# A nanobody against a bacterial nucleotidyltransferase domain protein

The target is a bacterial protein containing a nucleotidyltransferase domain, and the binder is a nanobody (VHH).

Target sequence: MASQFGLDASVIHRIRETLAGFPEIRRAVLYGSRAKGDFRPGSDIDLTLDTEGDTSLGFLYRVMEAIEELDLIYSFDISLFAHIENENLIEHIERVGVAFYHAETFAAEQAEKGRRLIYSEQSYQSEA

Starting binder: EVQLVESGGGLVQAGGSLRLSCVASGINIGDYELAWYRQPPGNERDWVATIFGTTLHYADSVKGRFTVSRDNAKNTLYLQMNSLEPEDTATYYCWDLFNRIWGQGTLVTVSS

Backbone model:
């Protein structure tokens, strides 16, 4: 299977799908060792979230619960970007962070996947 | 393709103000993470400020003096710089984290 950040594509998709269940989440940035590429098998998945509207700790709690329900073997460090006050952490995120999730891009990719299935069926039927 | 074009740099006396612009194409800046960096002559690029969604963060050296804003209709990111000091002299760059794209930079010179 293709992998990214030391994670299987299926793991990445499940995490992104979970984030997509929260409309308030606009974007997520992966940082830390998995973003730098110097991770170890036990390395955390470090994510910071950009949200619209709800920036409460209660909201973050619900996101963390949803991720825990995936029952993955990985440890997560999830934060709301608006709550980060440590300048060194912000600089780290800016320097090494990589796009992990973007709500509009994810929705477009799911729509494209559905269209490709339709085209594939139409092409097969045309040849028949 | 994504492009960032900075402008608004120039010569200003200490205590003065300037507003820099970063015009984006190929993205909707309201959907992306953008940052301002600066490179003083003969030095490395230093982080200045970030806008991520509606969240703004500033380097300690510019807090209270610099303000980031954006105009989604013009697809433009702004850096309002007040109370300028000679140490603010640098080429200022716009940065797009998602696409990992720099602008060409705009030079700000603050004279004493």
């Amino acid at each position: 299977m293709a992998s990214q950040f030391g994670l299987d594509a299926s793991v990445i998709h499940r995490i992104r799908e979970t984030l997509a269940g929260f409309p308030e989440i606009r974007r997520a940035v992966l940082y830390g060792s998995r973003a730098k590429g110097d991770f170890r098998p036990g390395s955390d998945i470090d994510l910071t979230l950009d949200t619209e509207g709800d920036t409460s700790l209660g909201f973050l709690y619900r996101v963390m619960e949803a991720i825990e329900e995936l029952d993955l073997i990985y440890s997560f460090d999830i934060s709301l970007f608006a709550h980060i006050e440590n300048e060194n952490l912000i600089e780290h995120i800016e320097r090494v962070g990589v796009a992990f999730y973007h709500a509009e891009t994810f929705a477009a990719e799911q729509a494209e996947k559905g269209r490709r299935l339709i085209y594939s069926e139409q092409s097969y039927q045309s040849e028949a | 393709e994504v492009q960032l074009v900075e402008s608004g740099g120039g010569l200003v006396q200490a205590g003065g103000s300037l507003r820099l612009s970063c015009v984006a194409s190929g993205i909707n800046i309201g959907d992306y993470e953008l940052a301002w960096y600066r490179q003083p002559p003969g030095n490395e690029r230093d982080w200045v400020a970030t806008i991520f969604g509606t969240t703004l963060h500033y380097a300690d050296s510019v807090k209270g003096r610099f303000t980031v804003s954006r105009d989604n209709a013009k697809n433009t990111l702004y850096l309002q710089m007040n109370s300028l000091e000679p140490e603010d002299t640098a080429t200022y760059y716009c940065w797009d984290l998602f696409n990992r794209i720099w602008g060409q930079g705009t030079l700000v010179t603050v004279s004493s």

The site spans a largely helical stretch of the target from F81 to E104, together with the strand residues R27, V29 and D50. Both chains are numbered sequentially, without an antibody numbering scheme.

All structures here, and all judgements of whether binding rises or falls, come from computation rather than measurement. Each variant is made from and compared with the parent sequence, meaning the best design so far. Swaps are always in the binder. The starting binder has no reliable pose on the target.

## 1. Positions 30 and 53

The swaps are G to S at position 30 (CDR1) and G to N at position 53 (CDR2). Neither glycine has a known contact. How would you characterise their impact on the bound state?

Prediction: The bound state is destabilised. The pose remains uncertain, so no contact explains the loss, and the parent sequence stays.

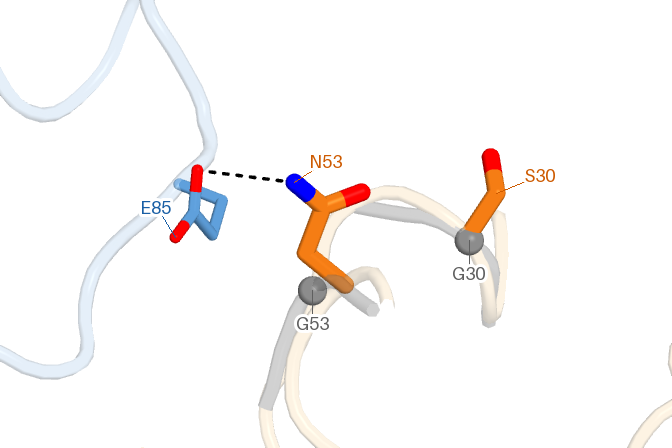
G to S at position 30 and G to N at position 53 near target E85, with the old binder laid onto the new pose (old side chains gray, new orange, target blue). Here and below, any dashes link polar atoms that lie close in one sampled model; the text follows the consensus of the predictions, so the two can differ.

## 2. Positions 53 and 98

This variant has G to R at position 53 and F to W at position 98 (CDR3), neither with established partners. Verdict on the pair?

Prediction: Detrimental. Both side chains grow, but no dependable interface appears.

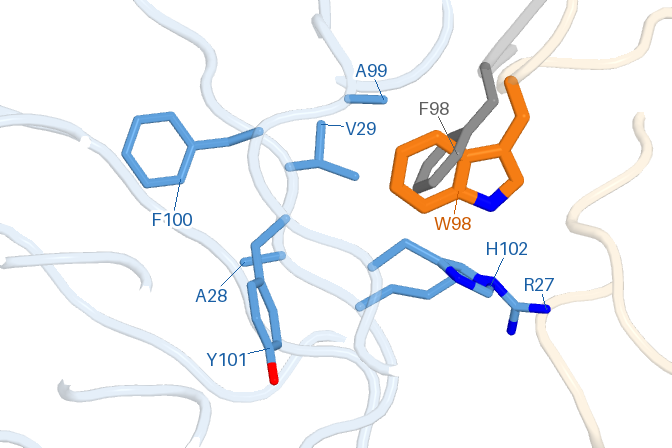
F to W at position 98, with target residues including R27, V29, A99 and H102.

## 3. Positions 52 and 53

The contacts of CDR2 are unknown. How does binding shift, if at all, with F to W at position 52 and G to H at position 53?

Prediction: It shifts downward, again without a settled pose. Every variant replacing G53 has lost ground, but each carries a second swap, so the glycine cannot be singled out.

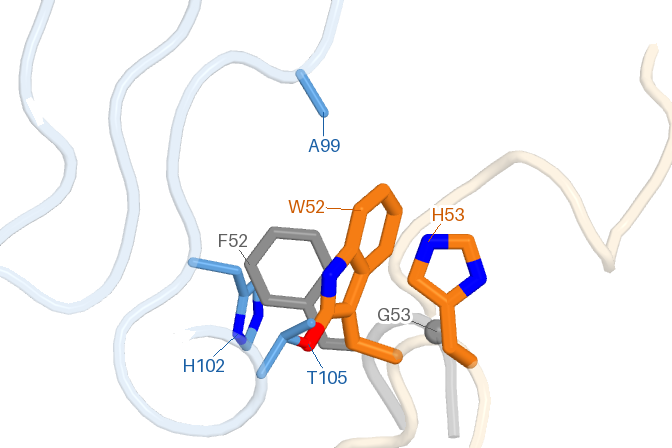
F to W at position 52 and G to H at position 53 near target A99, H102 and T105, with the old binder laid onto the new pose.

## 4. Position 34

Binder L34, in CDR1, has no known partner. What does L to M at position 34 do to the bound state?

Prediction: The bound state is destabilised. The swap is conservative, and the uncertain pose offers no explanation.

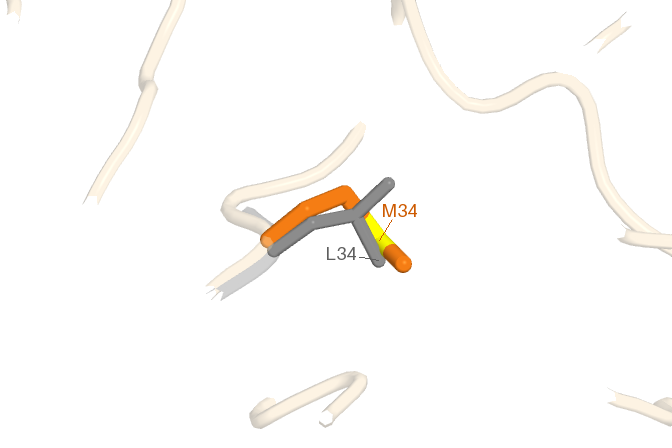
L to M at position 34, with the old binder laid onto the new pose and no target residue close enough to draw.

## 5. Positions 59 and 97

The swaps are A to Y at position 59 (CDR2) and L to Y at position 97 (CDR3), where contacts are likewise unknown. Verdict?

Prediction: Detrimental. The added aromatic rings do not give the binder a definite place on the target.

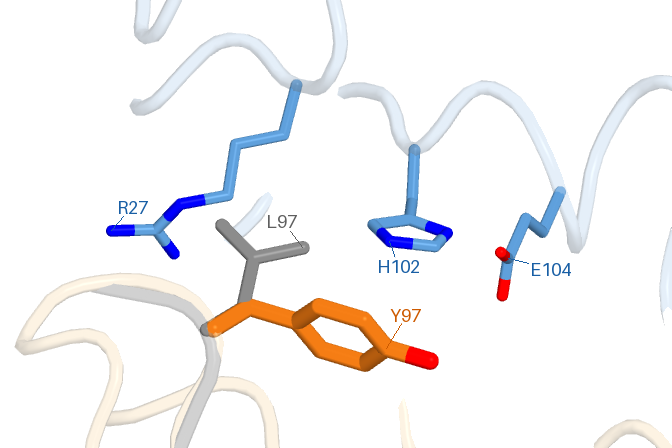
L to Y at position 97 near target R27, H102 and E104, with the old binder laid onto the new pose.

## 6. Positions 32 and 52

Neither binder Y32 (CDR1) nor F52 has an assigned partner. Which way does binding move with Y to R at position 32 and F to V at position 52?

Prediction: It moves downward. Two rings are removed together and the pose stays unresolved, so the cause is unclear.

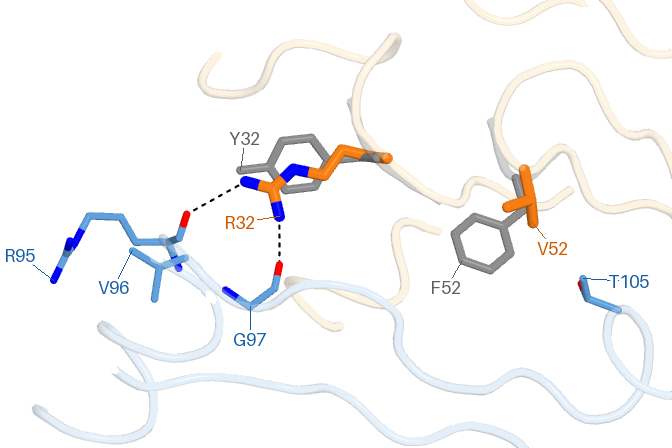
Y to R at position 32 and F to V at position 52 near target R95, V96, G97 and T105, with the old binder laid onto the new pose.

## 7. Position 95

Binder W95, in CDR3, cannot yet be placed on the target. How does W to H at position 95 affect the bound state?

Prediction: The bound state is destabilised. The smaller, more polar ring brings no trustworthy pose to interpret.

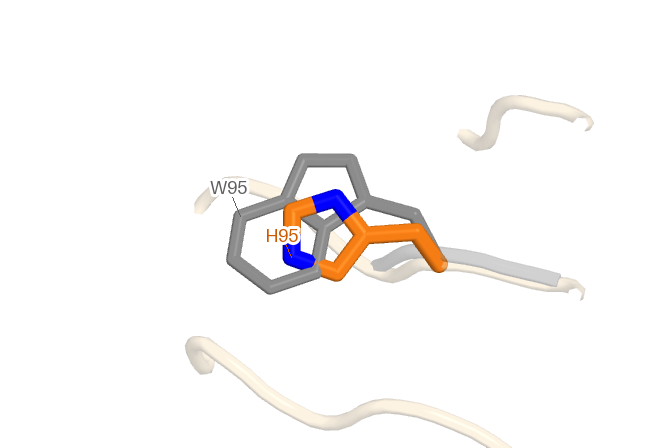
W to H at position 95, with the old binder laid onto the new pose and no target residue within drawing range.

## 8. Position 98

Binder F98 has no established contacts. Verdict on F to D at position 98?

Prediction: Detrimental. A hydrophobic ring gives way to a negative charge, and the pose is still undetermined. The starting binder remains the parent sequence.

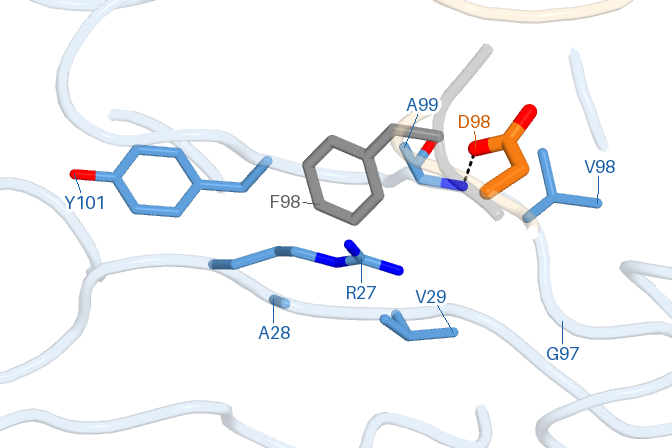
F to D at position 98, with target residues including R27, V29, G97 and A99.

## 9. Positions 33 and 52

The swaps are E to M at position 33 (CDR1) and F to H at position 52, neither with known partners. Can you tell how binding shifts?

Prediction: It shifts sharply upward, and a credible pose emerges. Binder M33 packs against target R27 and V29, while binder H52 rests on target F81 and hydrogen bonds to E94. Trading a carboxylate for a greasy chain plausibly suits a patch that is hydrophobic and bordered by acids, though this variant cannot divide the credit. Both swaps enter the parent sequence.

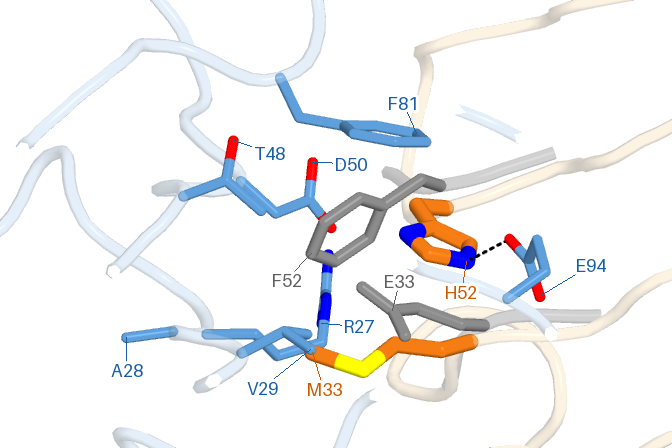
E to M at position 33 and F to H at position 52, with target residues including R27, V29, F81 and E94.

## 10. Position 34

In the new parent sequence, binder L34 makes no lasting contact with the target. How would you characterise the impact of L to M at position 34 now?

Prediction: The bound state is strongly destabilised, and the reliable pose is lost. This position usually faces the nanobody core, so leucine may hold CDR1 in shape. That would fit both losses with this swap, which is discarded.

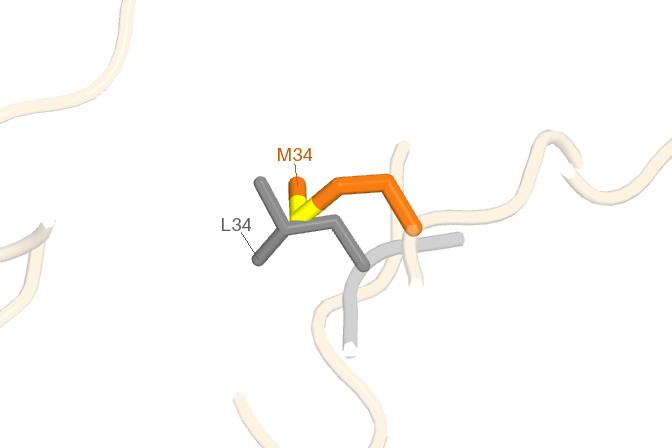
L to M at position 34, with no target residue near enough to show.

## 11. Positions 30 and 52

Binder G30 has no steady partner, while H52 touches target F81 and bonds to E94. Verdict on G to A at position 30 with H to F at position 52?

Prediction: Beneficial, and both swaps are kept. Binder A30 stays off the target, but the restored F52 packs against target R27, V29, D50 and F81. Binder M33 leaves target R27 and V29 for F81 and E94, and binder W95 gains a hydrogen bond to E94. The backbone bond from binder D31 to target H102 disappears.

Phenylalanine probably covers this patch better, although alanine may help by stiffening CDR1. Since H52 proves dispensable, M33 is the likelier source of the gain in variant 9.

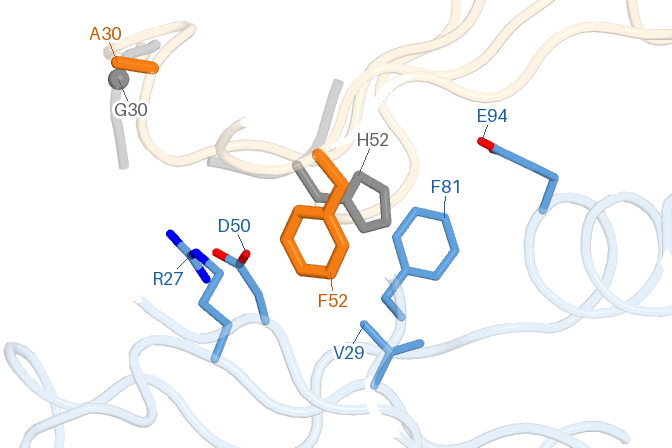
G to A at position 30 and H to F at position 52, with target R27, V29, D50, F81 and E94.

## 12. Positions 97 and 98

Binder L97 lies against target E94 and G97, and binder F98 against target R27, V29 and A99. How does binding respond to L to N at position 97 with F to W at position 98?

Prediction: It drops steeply, and the parent sequence stays. Binder N97 hydrogen bonds to the target backbone at I93, E94 and G97, and binder R100 adds a bond to the backbone of target V96. Binder W98 touches target A99 and H102 but leaves R27 and V29. The new bonds apparently cannot repay the lost packing, though either swap could be responsible.

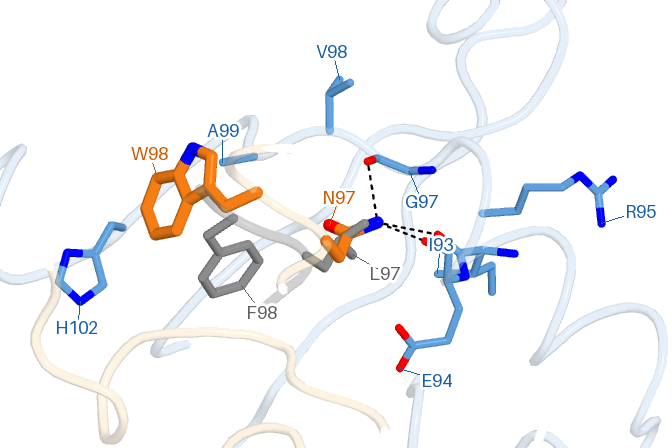
L to N at position 97 and F to W at position 98, with target residues including I93, E94, G97, A99 and H102.

## 13. Position 32

Binder Y32 only grazes target R27. What is the impact of Y to S at position 32 on the bound state?

Prediction: The bound state is stabilised, and the swap joins the parent sequence. Binder S32 has no persistent partner, so contacts do not explain the gain. Perhaps a small side chain lets CDR1 settle more easily.

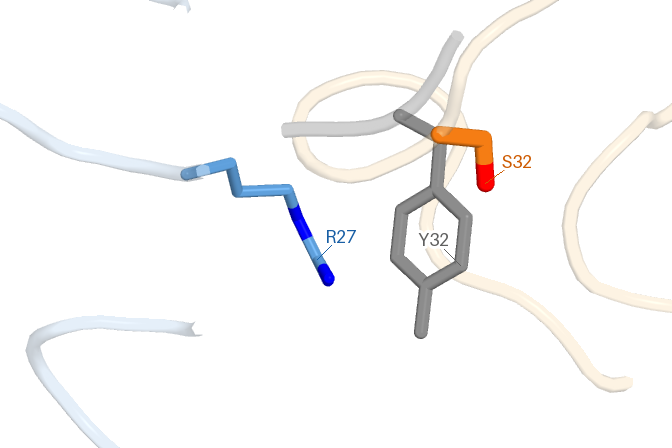
Y to S at position 32, beside target R27.

## 14. Positions 54 and 100

Binder T54 (CDR2) brushes target D50, and binder R100 (CDR3) hydrogen bonds to the backbone of target R95 and G97. Verdict on T to I at position 54 with R to G at position 100?

Prediction: Strongly detrimental, so neither is kept. Binder I54 still only brushes D50, while G100 has no steady contact. Losing the arginine is the likelier cause, since its positive charge suits the backbone carbonyls at the end of a helix, but the swaps are not tested separately.

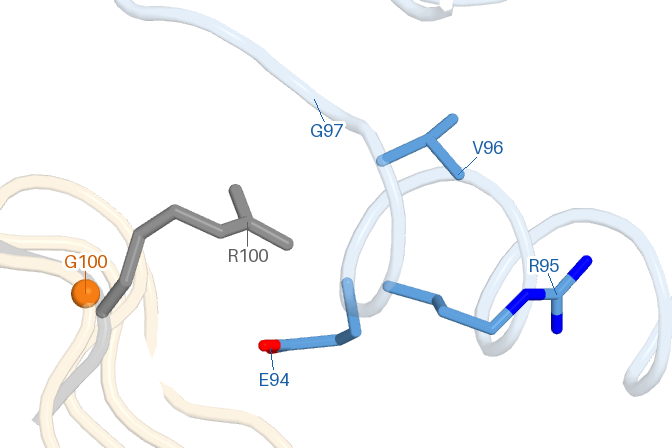
R to G at position 100, with target E94, R95, V96 and G97.

## 15. Position 33

Binder M33 packs against target F81, I93 and E94. How does binding shift with M to Q at position 33?

Prediction: It shifts downward, and methionine stays. Binder Q33 touches and hydrogen bonds to target E94 but gives up F81 and I93, and binder W95 loses its bond to the E94 side chain. Glutamine is about as long as methionine, so hydrophobic character seems to be what counts. The poor showing of the original glutamate agrees.

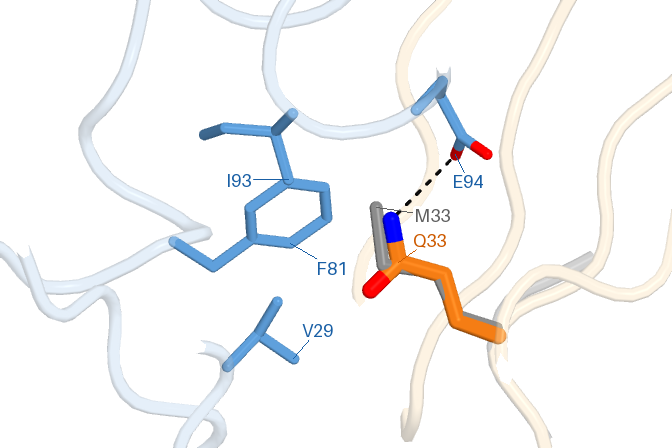
M to Q at position 33, with target V29, F81, I93 and E94.

## 16. Positions 52 and 95

Binder F52 covers target R27, V29, D50 and F81, and binder W95 bonds to the backbone and side chain of target E94. How do F to K at position 52 and W to N at position 95 affect the bound state?

Prediction: The bound state is strongly destabilised, and the pose moves. Binder K52 still touches target F81 and bonds to the backbone of A82 and I84, while N95 has no lasting partner.

Binder Y37 and W47 now meet target E94, and binder M33 leaves it for A82. Binder D31 loses its backbone bond to target R27 and moves away from E104. Removing both rings probably unseats the interface, with neither swap isolated. The parent sequence stays.

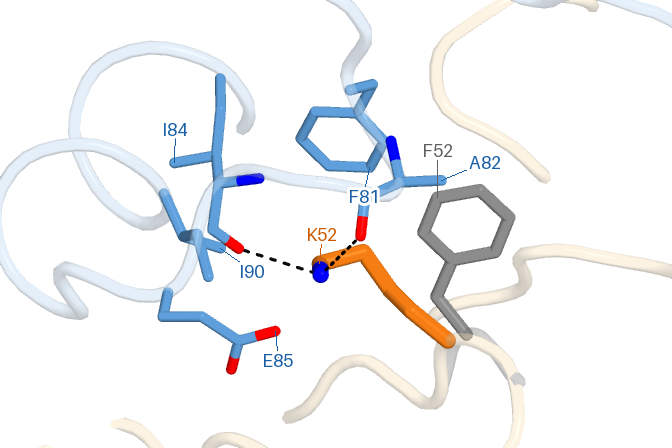
F to K at position 52 near target F81, A82, I84, E85 and I90, with the old binder laid onto the new pose.

## What this target wants from a binder

The best design is variant 13, with a confidently modelled interface and far better predicted binding than the start. It carries G to A at position 30, Y to S at position 32 and E to M at position 33.

Final binder: EVQLVESGGGLVQAGGSLRLSCVASGINIADSMLAWYRQPPGNERDWVATIFGTTLHYADSVKGRFTVSRDNAKNTLYLQMNSLEPEDTATYYCWDLFNRIWGQGTLVTVSS

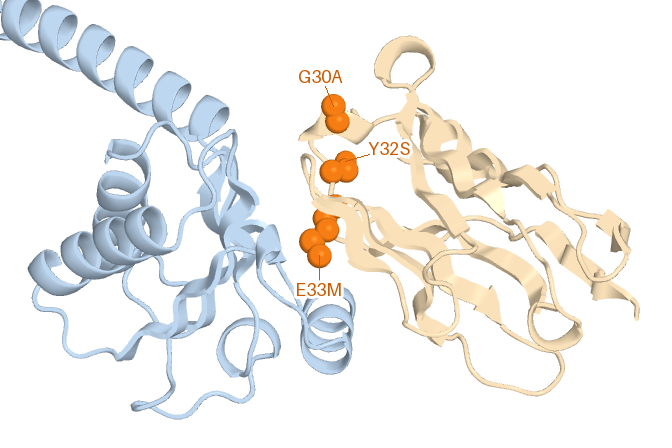
The final complex, with the target pale blue, the binder pale orange and side chains that differ from the start as orange spheres.

The predictions favour a hydrophobic centre. Methionine at binder position 33, against target F81, I93 and E94, has the most direct support. Variants with paired swaps suggest keeping phenylalanine at 52 and 98 over target R27 and V29, and leucine at 97 against target E94 and G97. They also favour W95 as a hydrogen bond donor to target E94, and R100 as a donor to the nearby backbone. Away from direct contact, the predictions prefer leucine at 34 and serine over tyrosine at 32.

Binder W47, T50, T55 and H57 complete the modelled interface along the target's helical face, from F81 to E94. Binder D31 and D60 make backbone hydrogen bonds but sit near like charges, target E104 and E87 respectively. None of these positions is varied, so their preferences remain open.

The predictions argue against polar or charged residues at binder position 33, against disturbing L34, and against trading hydrophobic packing for extra hydrogen bonds.